# Helix and Strand Against an Open Sheet: A Minibinder Case Study

The target is an AsnC family transcriptional regulator from Chloroflexota, and the sequence used here may be only one domain of it. The binder is a minibinder of 69 residues.

Target sequence: MPIKAYILVETSVGQTLTVVDTIRGFEGIDIVDVVTGPYDIIAIFHAKDMTEIGTLVTEKIHNVDGVLRAVTCIATGN

Starting design: SNVEVVNLDGMTLAELEKKRDEAAKEIRENPDASPEAYEQLAIYSNAIDDAKEKGLEKFRGPIQVIKFN

Backbone model:
Amino acid sequence: MPIKAYILVETSVGQTLTVVDTIRGFEGIDIVDVVTGPYDIIAIFHAKDMTEIGTLVTEKIHNVDGVLRAVTCIATGN
Amino acid sequence: SNVEVVNLDGMTLAELEKKRDEAAKEIRENPDASPEAYEQLAIYSNAIDDAKEKGLEKFRGPIQVIKFN
């Protein structure tokens, strides 16, 4: 079963739109929206398994210039 | 990074939607809304989506929250 992830991203000052453009290019990304508040971006990502979630978090999102932190929420029950 | 588990097992769609709407209202109405309100919005939205995708009236299982800095 594919896994849907909601991702909250905080960006450094002035980098939000650049980060949005980068994240929108990732395979599996559905929605990427700018928000106001302590997070700057809300995104939805579709993964085939937990390995893809790990890659997204540790190798993709973490390596985008301008990302300060991220929170990923996933439903893992049966 | 750390992983937290939020146990929403057995919550109905109506209960989840109420919680999602409360978080959305806090965000909309409060310029100082906390990170927790955004996290709650994401948590409950994901649980609602998951239950609907599976054709269930209640969410089953946990939500995992992975925080990375």
């Amino acid at each position: 079963m594919p896994i849907k992830a909601y991702i909250l991203v905080e960006t450094s000052v002035g980098q939000t739109l650049t980060v949005v453009d980068t994240i929108r290019g990732f395979e599996g990304i559905d929605i990427v929206d700018v928000v106001t508040g302590p997070y700057d971006i809300i995104a939805i990502f579709h993964a085939k398994d937990m390995t893809e979630i790990g890659t997204l978090v540790t190798e993709k999102i973490h390596n985008v210039d301008g990302v300060l932190r991220a929170v990923t929420c996933i439903a893992t029950g049966n | 990074s750390n992983v937290e588990v939020v146990n929403l097992d057995g919550m109905t769609l109506a209960e989840l939607e109420k919680k999602r709407d409360e978080a959305a209202k806090e965000i909309r109405e409060n310029p100082d809304a906390s990170p927790e309100a955004y996290e709650q919005l994401a948590i409950y939205s994901n649980a609602i989506d998951d239950a609907k995708e599976k054709g269930l009236e209640k969410f089953r299982g946990p939500i995992q929250v992975i925080k990375f800095n």

The structures and the outcomes described here are all computed at the binding interface, not measured, and whether any of these designs really binds is unknown.

The starting design meets the target with two elements. Its second helix lies across the target's strands, where the binder's Asp49 forms a salt bridge with the target's Lys4, and Ala42, Ser45 and Asn46 gather around the target's Tyr6. Its second strand runs beside the target strand that spans Leu68 to Ala75, joined to it by backbone hydrogen bonds. Between these elements, the binder's Phe59 and Pro62 touch the target near Ala75 and Thr76.

## The far end of the binder's strand

The first variant is F68Q, near the end of the binder's second strand. Predicted binding is far weaker, and the starting design remains the current lead. Phe68 rests against the target's Val57 and His62, while its backbone pairs with Ala70. With glutamine, the modelling cannot settle on a reliable arrangement of the two proteins. A likely reason is that a polar side chain gives up the greasy, aromatic contact that phenylalanine supplies here.

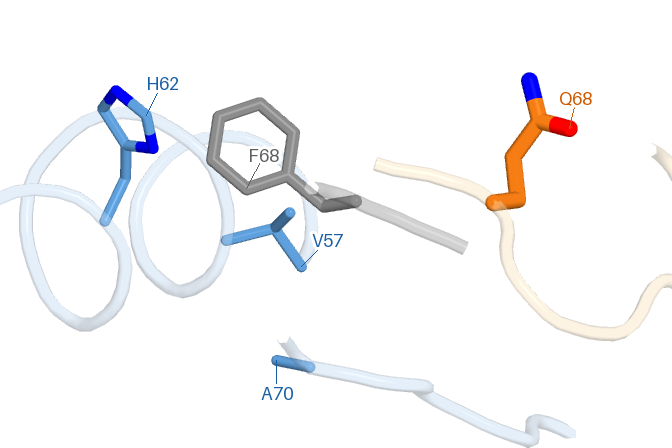
Close-up of F68Q laid onto the earlier design's pose, with the old side chain in gray, the new one in orange and the target's Val57, His62 and Ala70 in blue. These views use one predicted model apiece and draw its polar contacts as dashes; the text goes by what most predictions agree on, which may be fewer bonds.

## The helix across the sheet

D49W changes a helix residue that faces the target's Lys4. Predicted binding is far weaker, so the lead does not change. Asp49 holds Lys4 in a salt bridge and hydrogen-bonds to Tyr6. Trp49 instead lies against Pro2, Ile3 and Lys4, and both polar links are gone. The loss of a negative charge opposite a lysine probably costs more than the added aromatic surface returns.

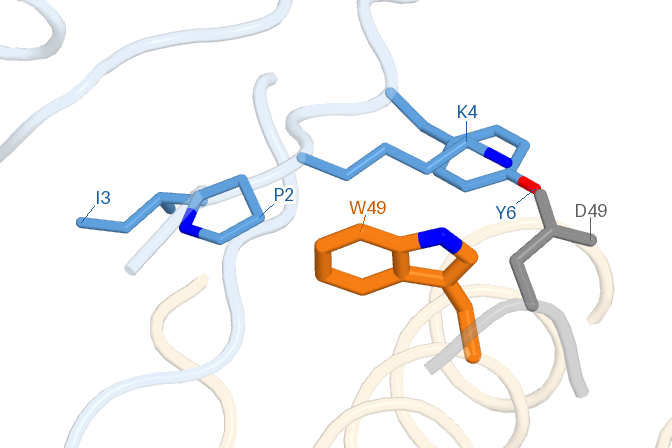
Close-up of D49W with the target's Pro2, Ile3, Lys4 and Tyr6.

A42G trims a small residue in the middle of the same helix. The variant is predicted to bind far more weakly, and the current lead is kept. Ala42 sits against the target's Tyr6 through a single methyl group. Glycine has no side chain to offer, and the model no longer finds a dependable pose. The missing methyl contact may be part of the reason, though so small a loss hardly seems to account for all of it.

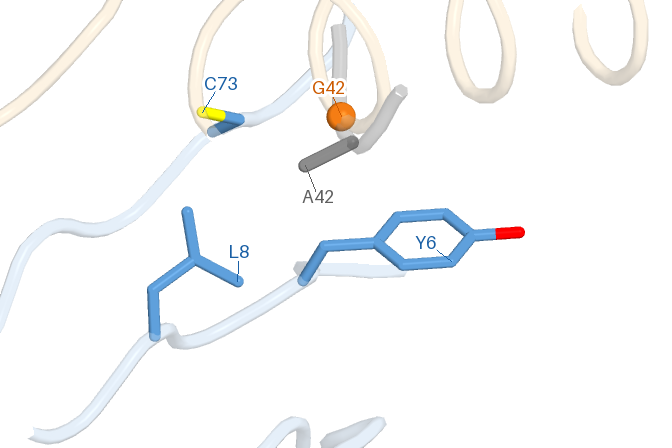
Close-up of A42G with the target's Tyr6, Leu8 and Cys73.

A42Y goes the other way at this position, putting a large aromatic ring where the methyl group was. Again predicted binding is far weaker, and the starting design stays in front. Here too the prediction gives no trustworthy placement, so the new contacts cannot be read. The likeliest problem is size, since Ala42 already lies close to Tyr6 and leaves little space for a second ring.

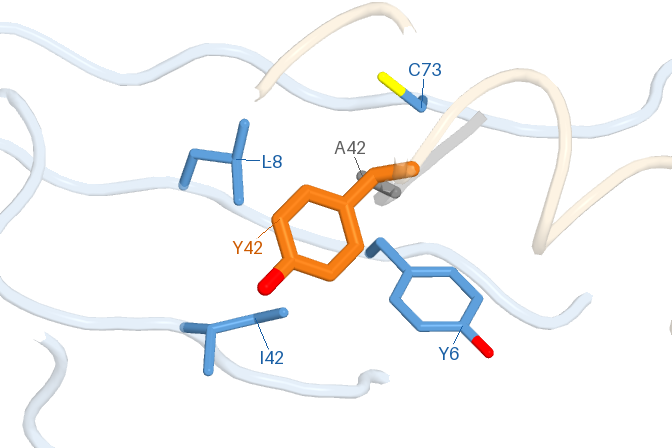
Close-up of A42Y with the target's Tyr6, Leu8, Ile42 and Cys73.

L41R alters the neighboring helix residue. Predicted binding is far weaker, and the lead is unchanged. Leu41 makes no steady contact with the target, and with arginine the pose becomes unreliable. The contacts therefore do not explain the result. One possibility is that a long, charged side chain disturbs greasy surroundings within the binder itself.

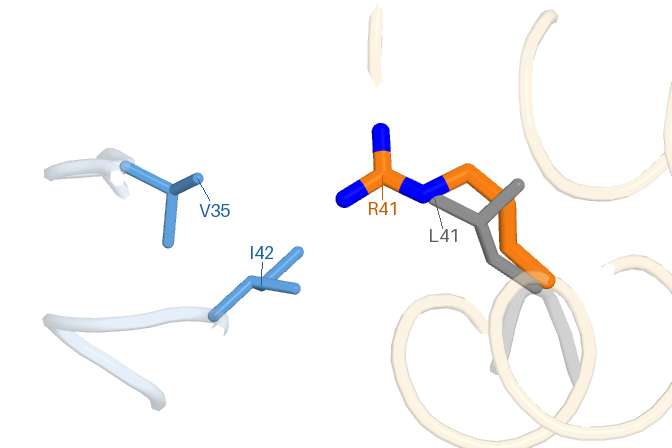
Close-up of L41R laid onto the earlier design's pose, with the target's Val35 and Ile42.

A42M returns to position 42 with a flexible, greasy side chain of middling size. Predicted binding is weaker, and the variant is set aside. Met42 touches much more of the target than alanine does, reaching Tyr6, Ile7, Leu8, Val71 and Cys73. Elsewhere, however, the binder's Tyr38 loses its hydrogen bond to the backbone of Thr36, Glu39 leaves Leu8, and Asp49 no longer rests against Lys4. The extra bulk may push the helix away from contacts it had already made.

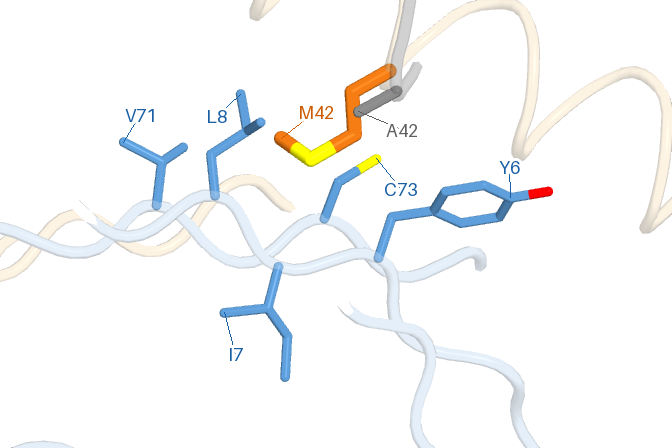
Close-up of A42M with the target's Tyr6, Ile7, Leu8, Val71 and Cys73.

N46Y places an aromatic ring one helical turn further on. The predicted effect is much weaker binding, and the lead stays put. Asn46 hydrogen-bonds through its side chain to the backbone of the target's Lys4 and Cys73, and it also touches Tyr6. No reliable pose emerges with tyrosine. The ring is much larger than asparagine, and it may simply not fit this close to the sheet.

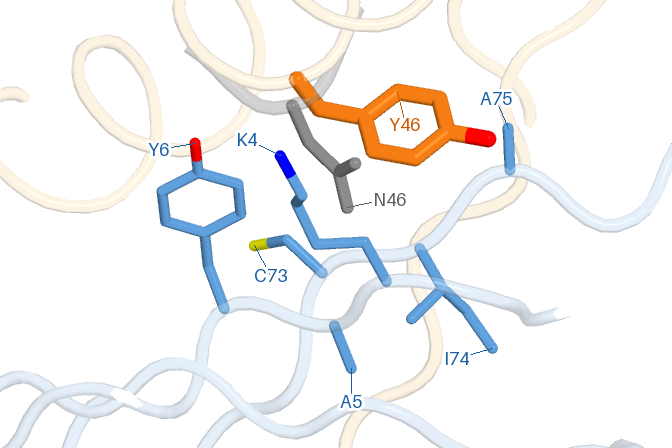
Close-up of N46Y with the target's Lys4, Ala5, Tyr6, Cys73, Ile74 and Ala75.

N46V tests a compact, greasy side chain at the same place. Predicted binding is far stronger, and this variant becomes the current lead. Val46 gives up both hydrogen bonds of Asn46 but nestles against Lys4, Ala5, Tyr6 and Cys73. Ala42 also gains contact with Leu8, while Tyr38 loses its hydrogen bond to Thr36. Valine probably suits this patch because it is nonpolar and small enough to fit between the strands' side chains.

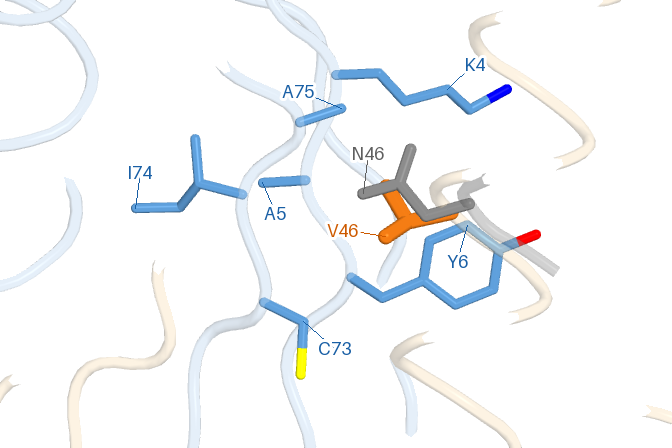
Close-up of N46V with the target's Lys4, Ala5, Tyr6, Cys73, Ile74 and Ala75.

## The helix end and the binder's tail

K54R, made on the Val46 design, exchanges one positive charge for another near the end of the helix. Predicted binding is about the same, and the lead is retained. Lys54 lies against the target's Met1. Arg54 keeps that contact and adds a hydrogen bond to the backbone of Pro2, but the backbone link between the binder's Pro62 and Thr76 disappears. The retained charge and similar length fit the small effect.

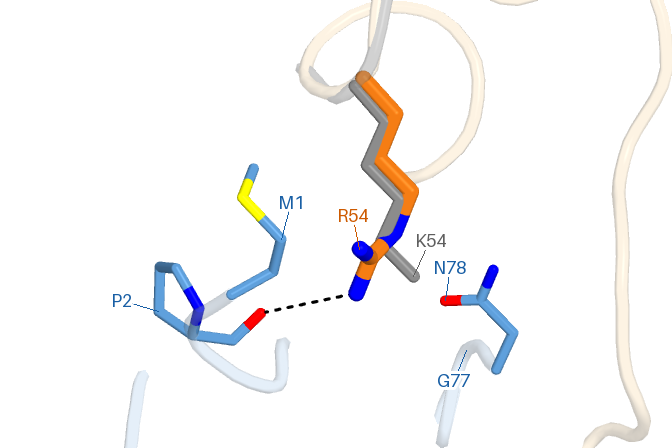
Close-up of K54R with the target's Met1, Pro2, Gly77 and Asn78.

N69A shortens the binder's last residue. There is no real change in predicted binding, and the current lead stands. Asn69 only grazes the target's Leu68 and Arg69, and Ala69 does the same. A side chain with so little contact has little to lose when it is cut back.

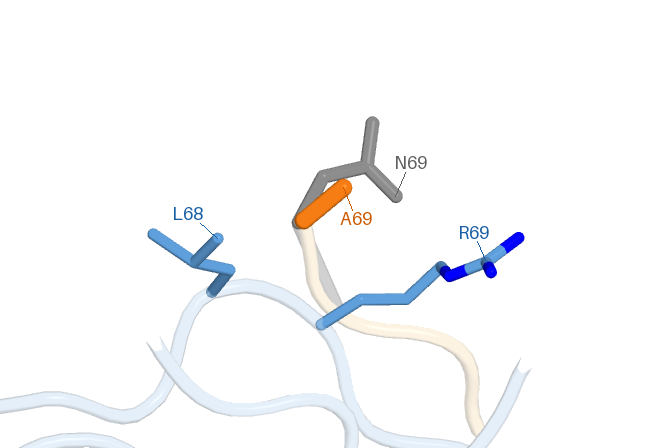
Close-up of N69A with the target's Leu68 and Arg69.

## The helix face near Tyr6

V46L lengthens the greasy side chain at position 46. Predicted binding is essentially level with the lead, which is kept. Leu46 holds every contact of Val46 and extends to Ile74 and Ala75. In the same model, Ala42 and Asp49 both lose their contact with Tyr6. The wider reach and the lost neighboring contacts may roughly cancel out.

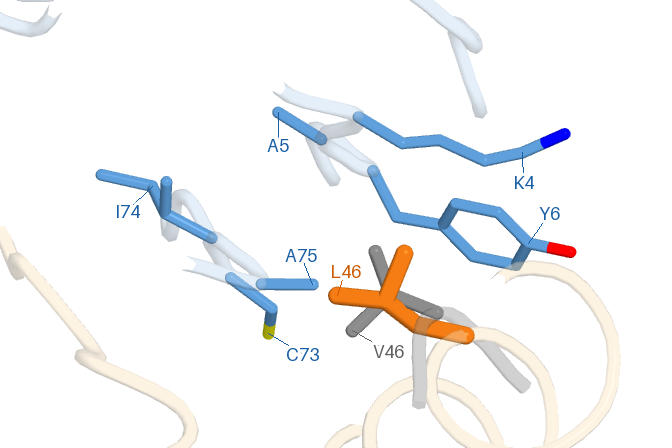
Close-up of V46L with the target's Lys4, Ala5, Tyr6, Cys73, Ile74 and Ala75.

S45E replaces a small polar residue beside Tyr6 with a longer, acidic one. Predicted binding is weaker, and the lead remains as it was. Both Ser45 and Glu45 rest against Tyr6, and no other contact is seen to change, so the contacts do not explain the loss. The added size or negative charge may be unwelcome here, but the model does not show which.

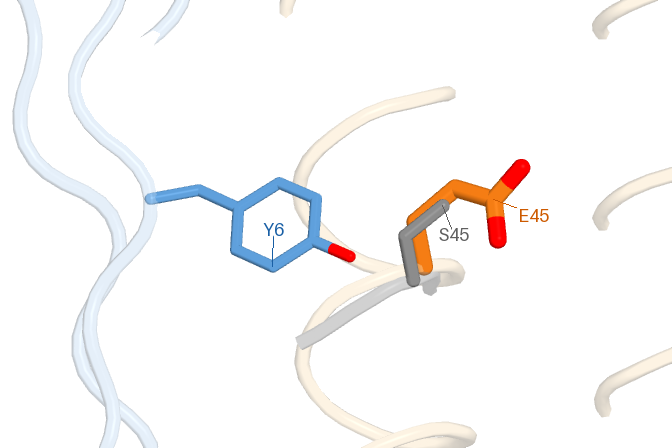
Close-up of S45E with the target's Tyr6.

## Along the binder's strand

F68E puts a negative charge at the far end of the strand, now on the Val46 design. Predicted binding is about equal to the lead's, and the lead is not replaced. Phe68 touches His62 in this design, whereas Glu68 touches Val57, and the backbone pairing with Ala70 survives. The backbone of Asn69 also gains a hydrogen bond to His62. Exchanging one modest side-chain contact for another may explain why so little changes.

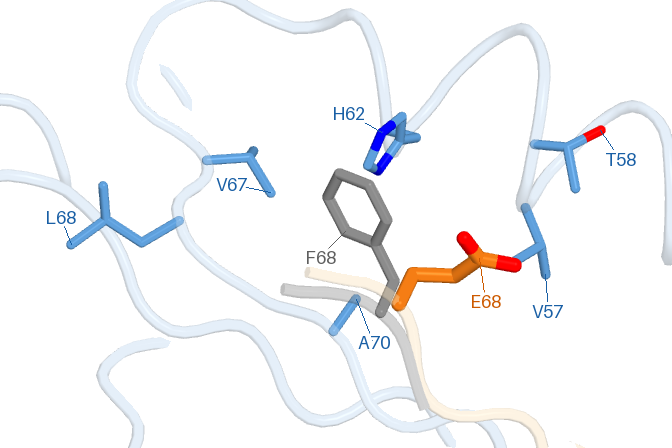
Close-up of F68E with the target's Val57, Thr58, His62, Val67, Leu68 and Ala70.

F68W keeps an aromatic ring at this position but enlarges it. The predicted outcome is once more much the same, and the current lead holds. Trp68 stays against His62, forms a hydrogen bond to it and adds contact with Arg69, with the pairing to Ala70 intact. These additions bring no clear predicted gain, and the contacts do not say why.

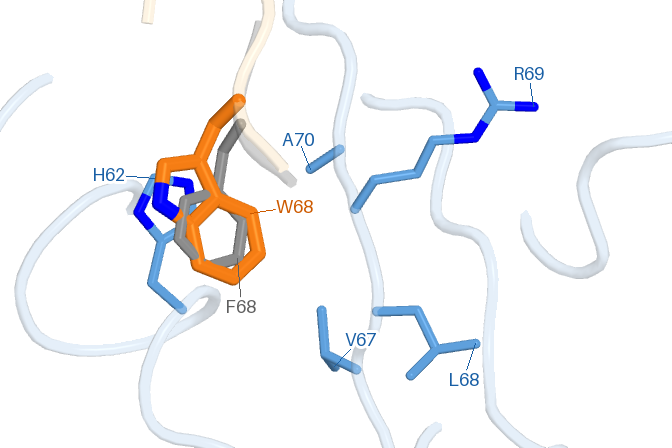
Close-up of F68W with the target's His62, Val67, Leu68, Arg69 and Ala70.

I63Q changes a residue near the start of the strand. Predicted binding is far weaker, and the variant is not carried forward. Ile63 lies snugly against the target's Cys73, Ile74 and Ala75. Gln63 makes only glancing contact with these residues and Thr76. On the helix, Val46 also loses Lys4 and Ala5, and Ala42 loses Tyr6. A polar side chain is probably a poor match for this largely nonpolar surface.

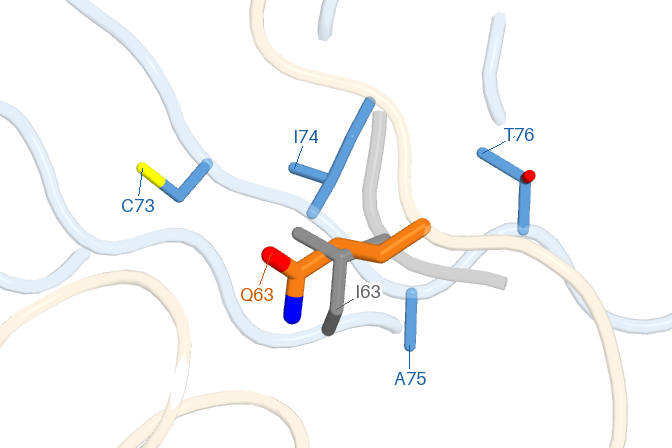
Close-up of I63Q with the target's Cys73, Ile74, Ala75 and Thr76.

## Charged positions on the helix

E39R/K54E reverses the charge at two helix positions at once. Predicted binding is far weaker, and the lead is unchanged. The binder's Glu39 hydrogen-bonds to the target's Tyr39 and touches Val71, while Arg39 merely brushes Leu8. Lys54 touches Met1, while Glu54 has no steady partner. Tyr38 regains its hydrogen bond to the backbone of Thr36, but Val46 loses Lys4 and Ala5. Lost contacts at both sites may contribute, and the pair does not reveal how much each mutation matters.

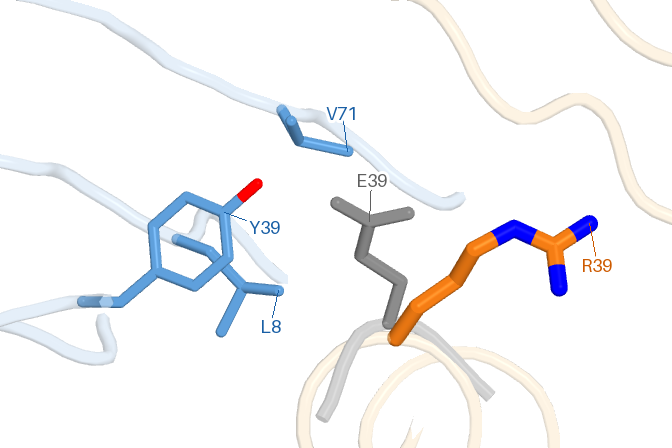
Close-up of the E39R mutation in E39R/K54E, with the target's Leu8, Tyr39 and Val71.

## Two positions on the strand together

Q64L/F68Q makes one strand residue greasy and another polar. Predicted binding is stronger, and this variant becomes the current lead. Leu64 keeps the backbone pairing with Ile74 and the contact with Thr76, and its side chain now also covers Ile74. Gln68 exchanges His62 for Val57, hydrogen-bonds to the backbone of Val57 and still pairs with Ala70. Leucine's nonpolar match to Ile74 may help, but the two mutations arrive together, so the gain cannot be assigned to either.

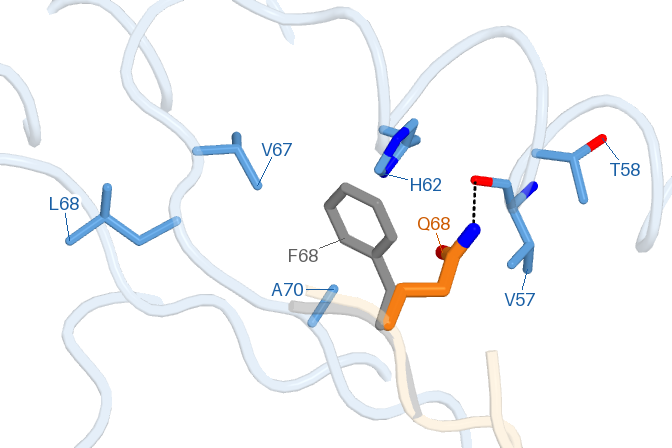
Close-up of the F68Q mutation in Q64L/F68Q, with the target's Val57, Thr58, His62, Val67, Leu68 and Ala70.

## The helix near the Pro38 loop

Y38W enlarges an aromatic residue toward the front of the helix. Predicted binding is stronger, and the variant takes over as the current lead. Tyr38 lies against the target's Pro38 and Tyr39. Trp38 keeps both and reaches Leu8 and Val35 as well. The larger aromatic surface probably suits this mostly nonpolar corner.

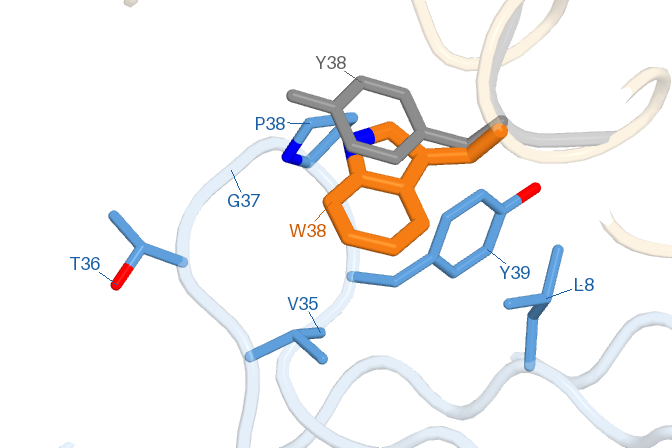
Close-up of Y38W with the target's Leu8, Val35, Thr36, Gly37, Pro38 and Tyr39.

E53G removes a charged side chain further along the helix. Predicted binding is about the same, and the lead is kept. Glu53 forms a salt bridge with the target's Lys4, and Gly53 scarcely meets that lysine. The backbone link between Pro62 and Thr76 also drops out. The salt bridge seems to add little in this model, perhaps because the binder's Asp49 also sits beside Lys4.

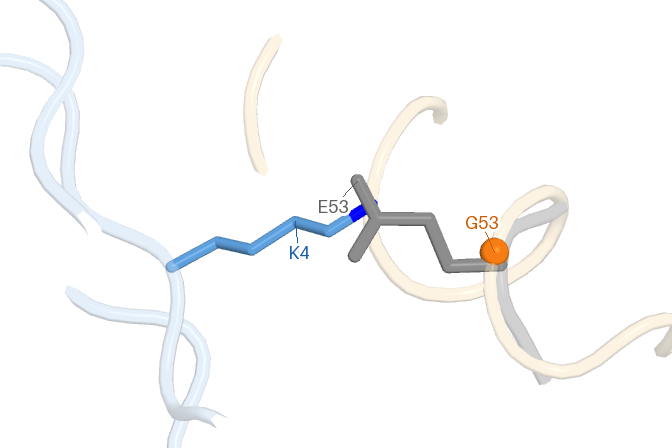
Close-up of E53G with the target's Lys4.

## The finished interface

The best design overall is the Y38W variant, which carries Y38W/N46V/Q64L/F68Q relative to the start. Its predicted binding is far stronger than the starting design's, and its interface is modelled with confidence.

Final design: SNVEVVNLDGMTLAELEKKRDEAAKEIRENPDASPEAWEQLAIYSVAIDDAKEKGLEKFRGPILVIKQN

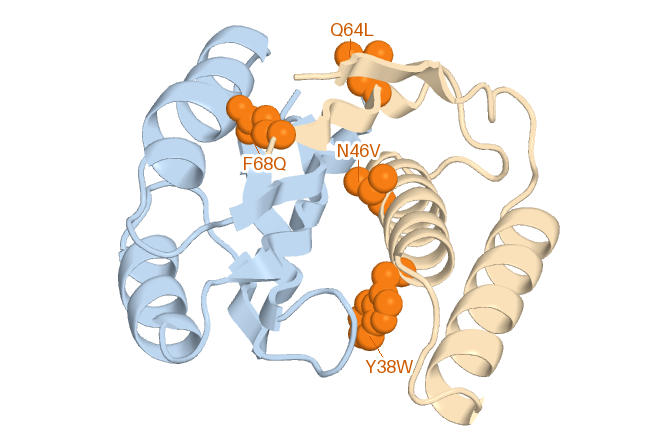
The whole final complex, with the target in pale blue, the binder in pale orange and the side chains that differ from the start as orange spheres.

## What this target wants from a binder

The predictions favor a helix laid over the target's sheet and a strand paired along its edge. At the center of the helix, position 46 calls for a compact, nonpolar side chain against Lys4, Ala5, Tyr6 and Cys73. Valine is far better than asparagine there, leucine does about as well as valine, and tyrosine fares badly. Position 42 is best left as alanine, since glycine, methionine and tyrosine are all predicted to be worse. More contact at this tight spot does not mean stronger predicted binding.

Toward the Pro38 loop, position 38 favors a broad aromatic residue, with tryptophan ahead of tyrosine. Near Lys4, the acid at position 49 is worth keeping, while the one at 53 appears dispensable. Position 45 prefers serine to glutamate, for reasons the contacts leave open. Leu41 should also stay, even though it makes no steady contact with the target.

On the strand, position 63 needs a greasy side chain such as isoleucine against Cys73, Ile74 and Ala75, and glutamine there is costly. Position 68 depends on its setting. Glutamine is far worse in the starting design, yet it belongs to the improved pair with Leu64 once Val46 is present. In that Val46 design, glutamate and tryptophan also match phenylalanine. Leucine at 64 is promising but has not been tested apart from glutamine at 68.

At the edges, arginine can replace lysine at 54, and alanine can replace asparagine at 69, with little predicted effect. Reversing the charges at 39 and 54 together is best avoided, although which change does the harm is unresolved. Overall, the predictions favor compact, nonpolar side chains over the sheet, a wide aromatic one by the loop and an acid facing Lys4. They disfavor bulk at position 42 and polarity at position 63.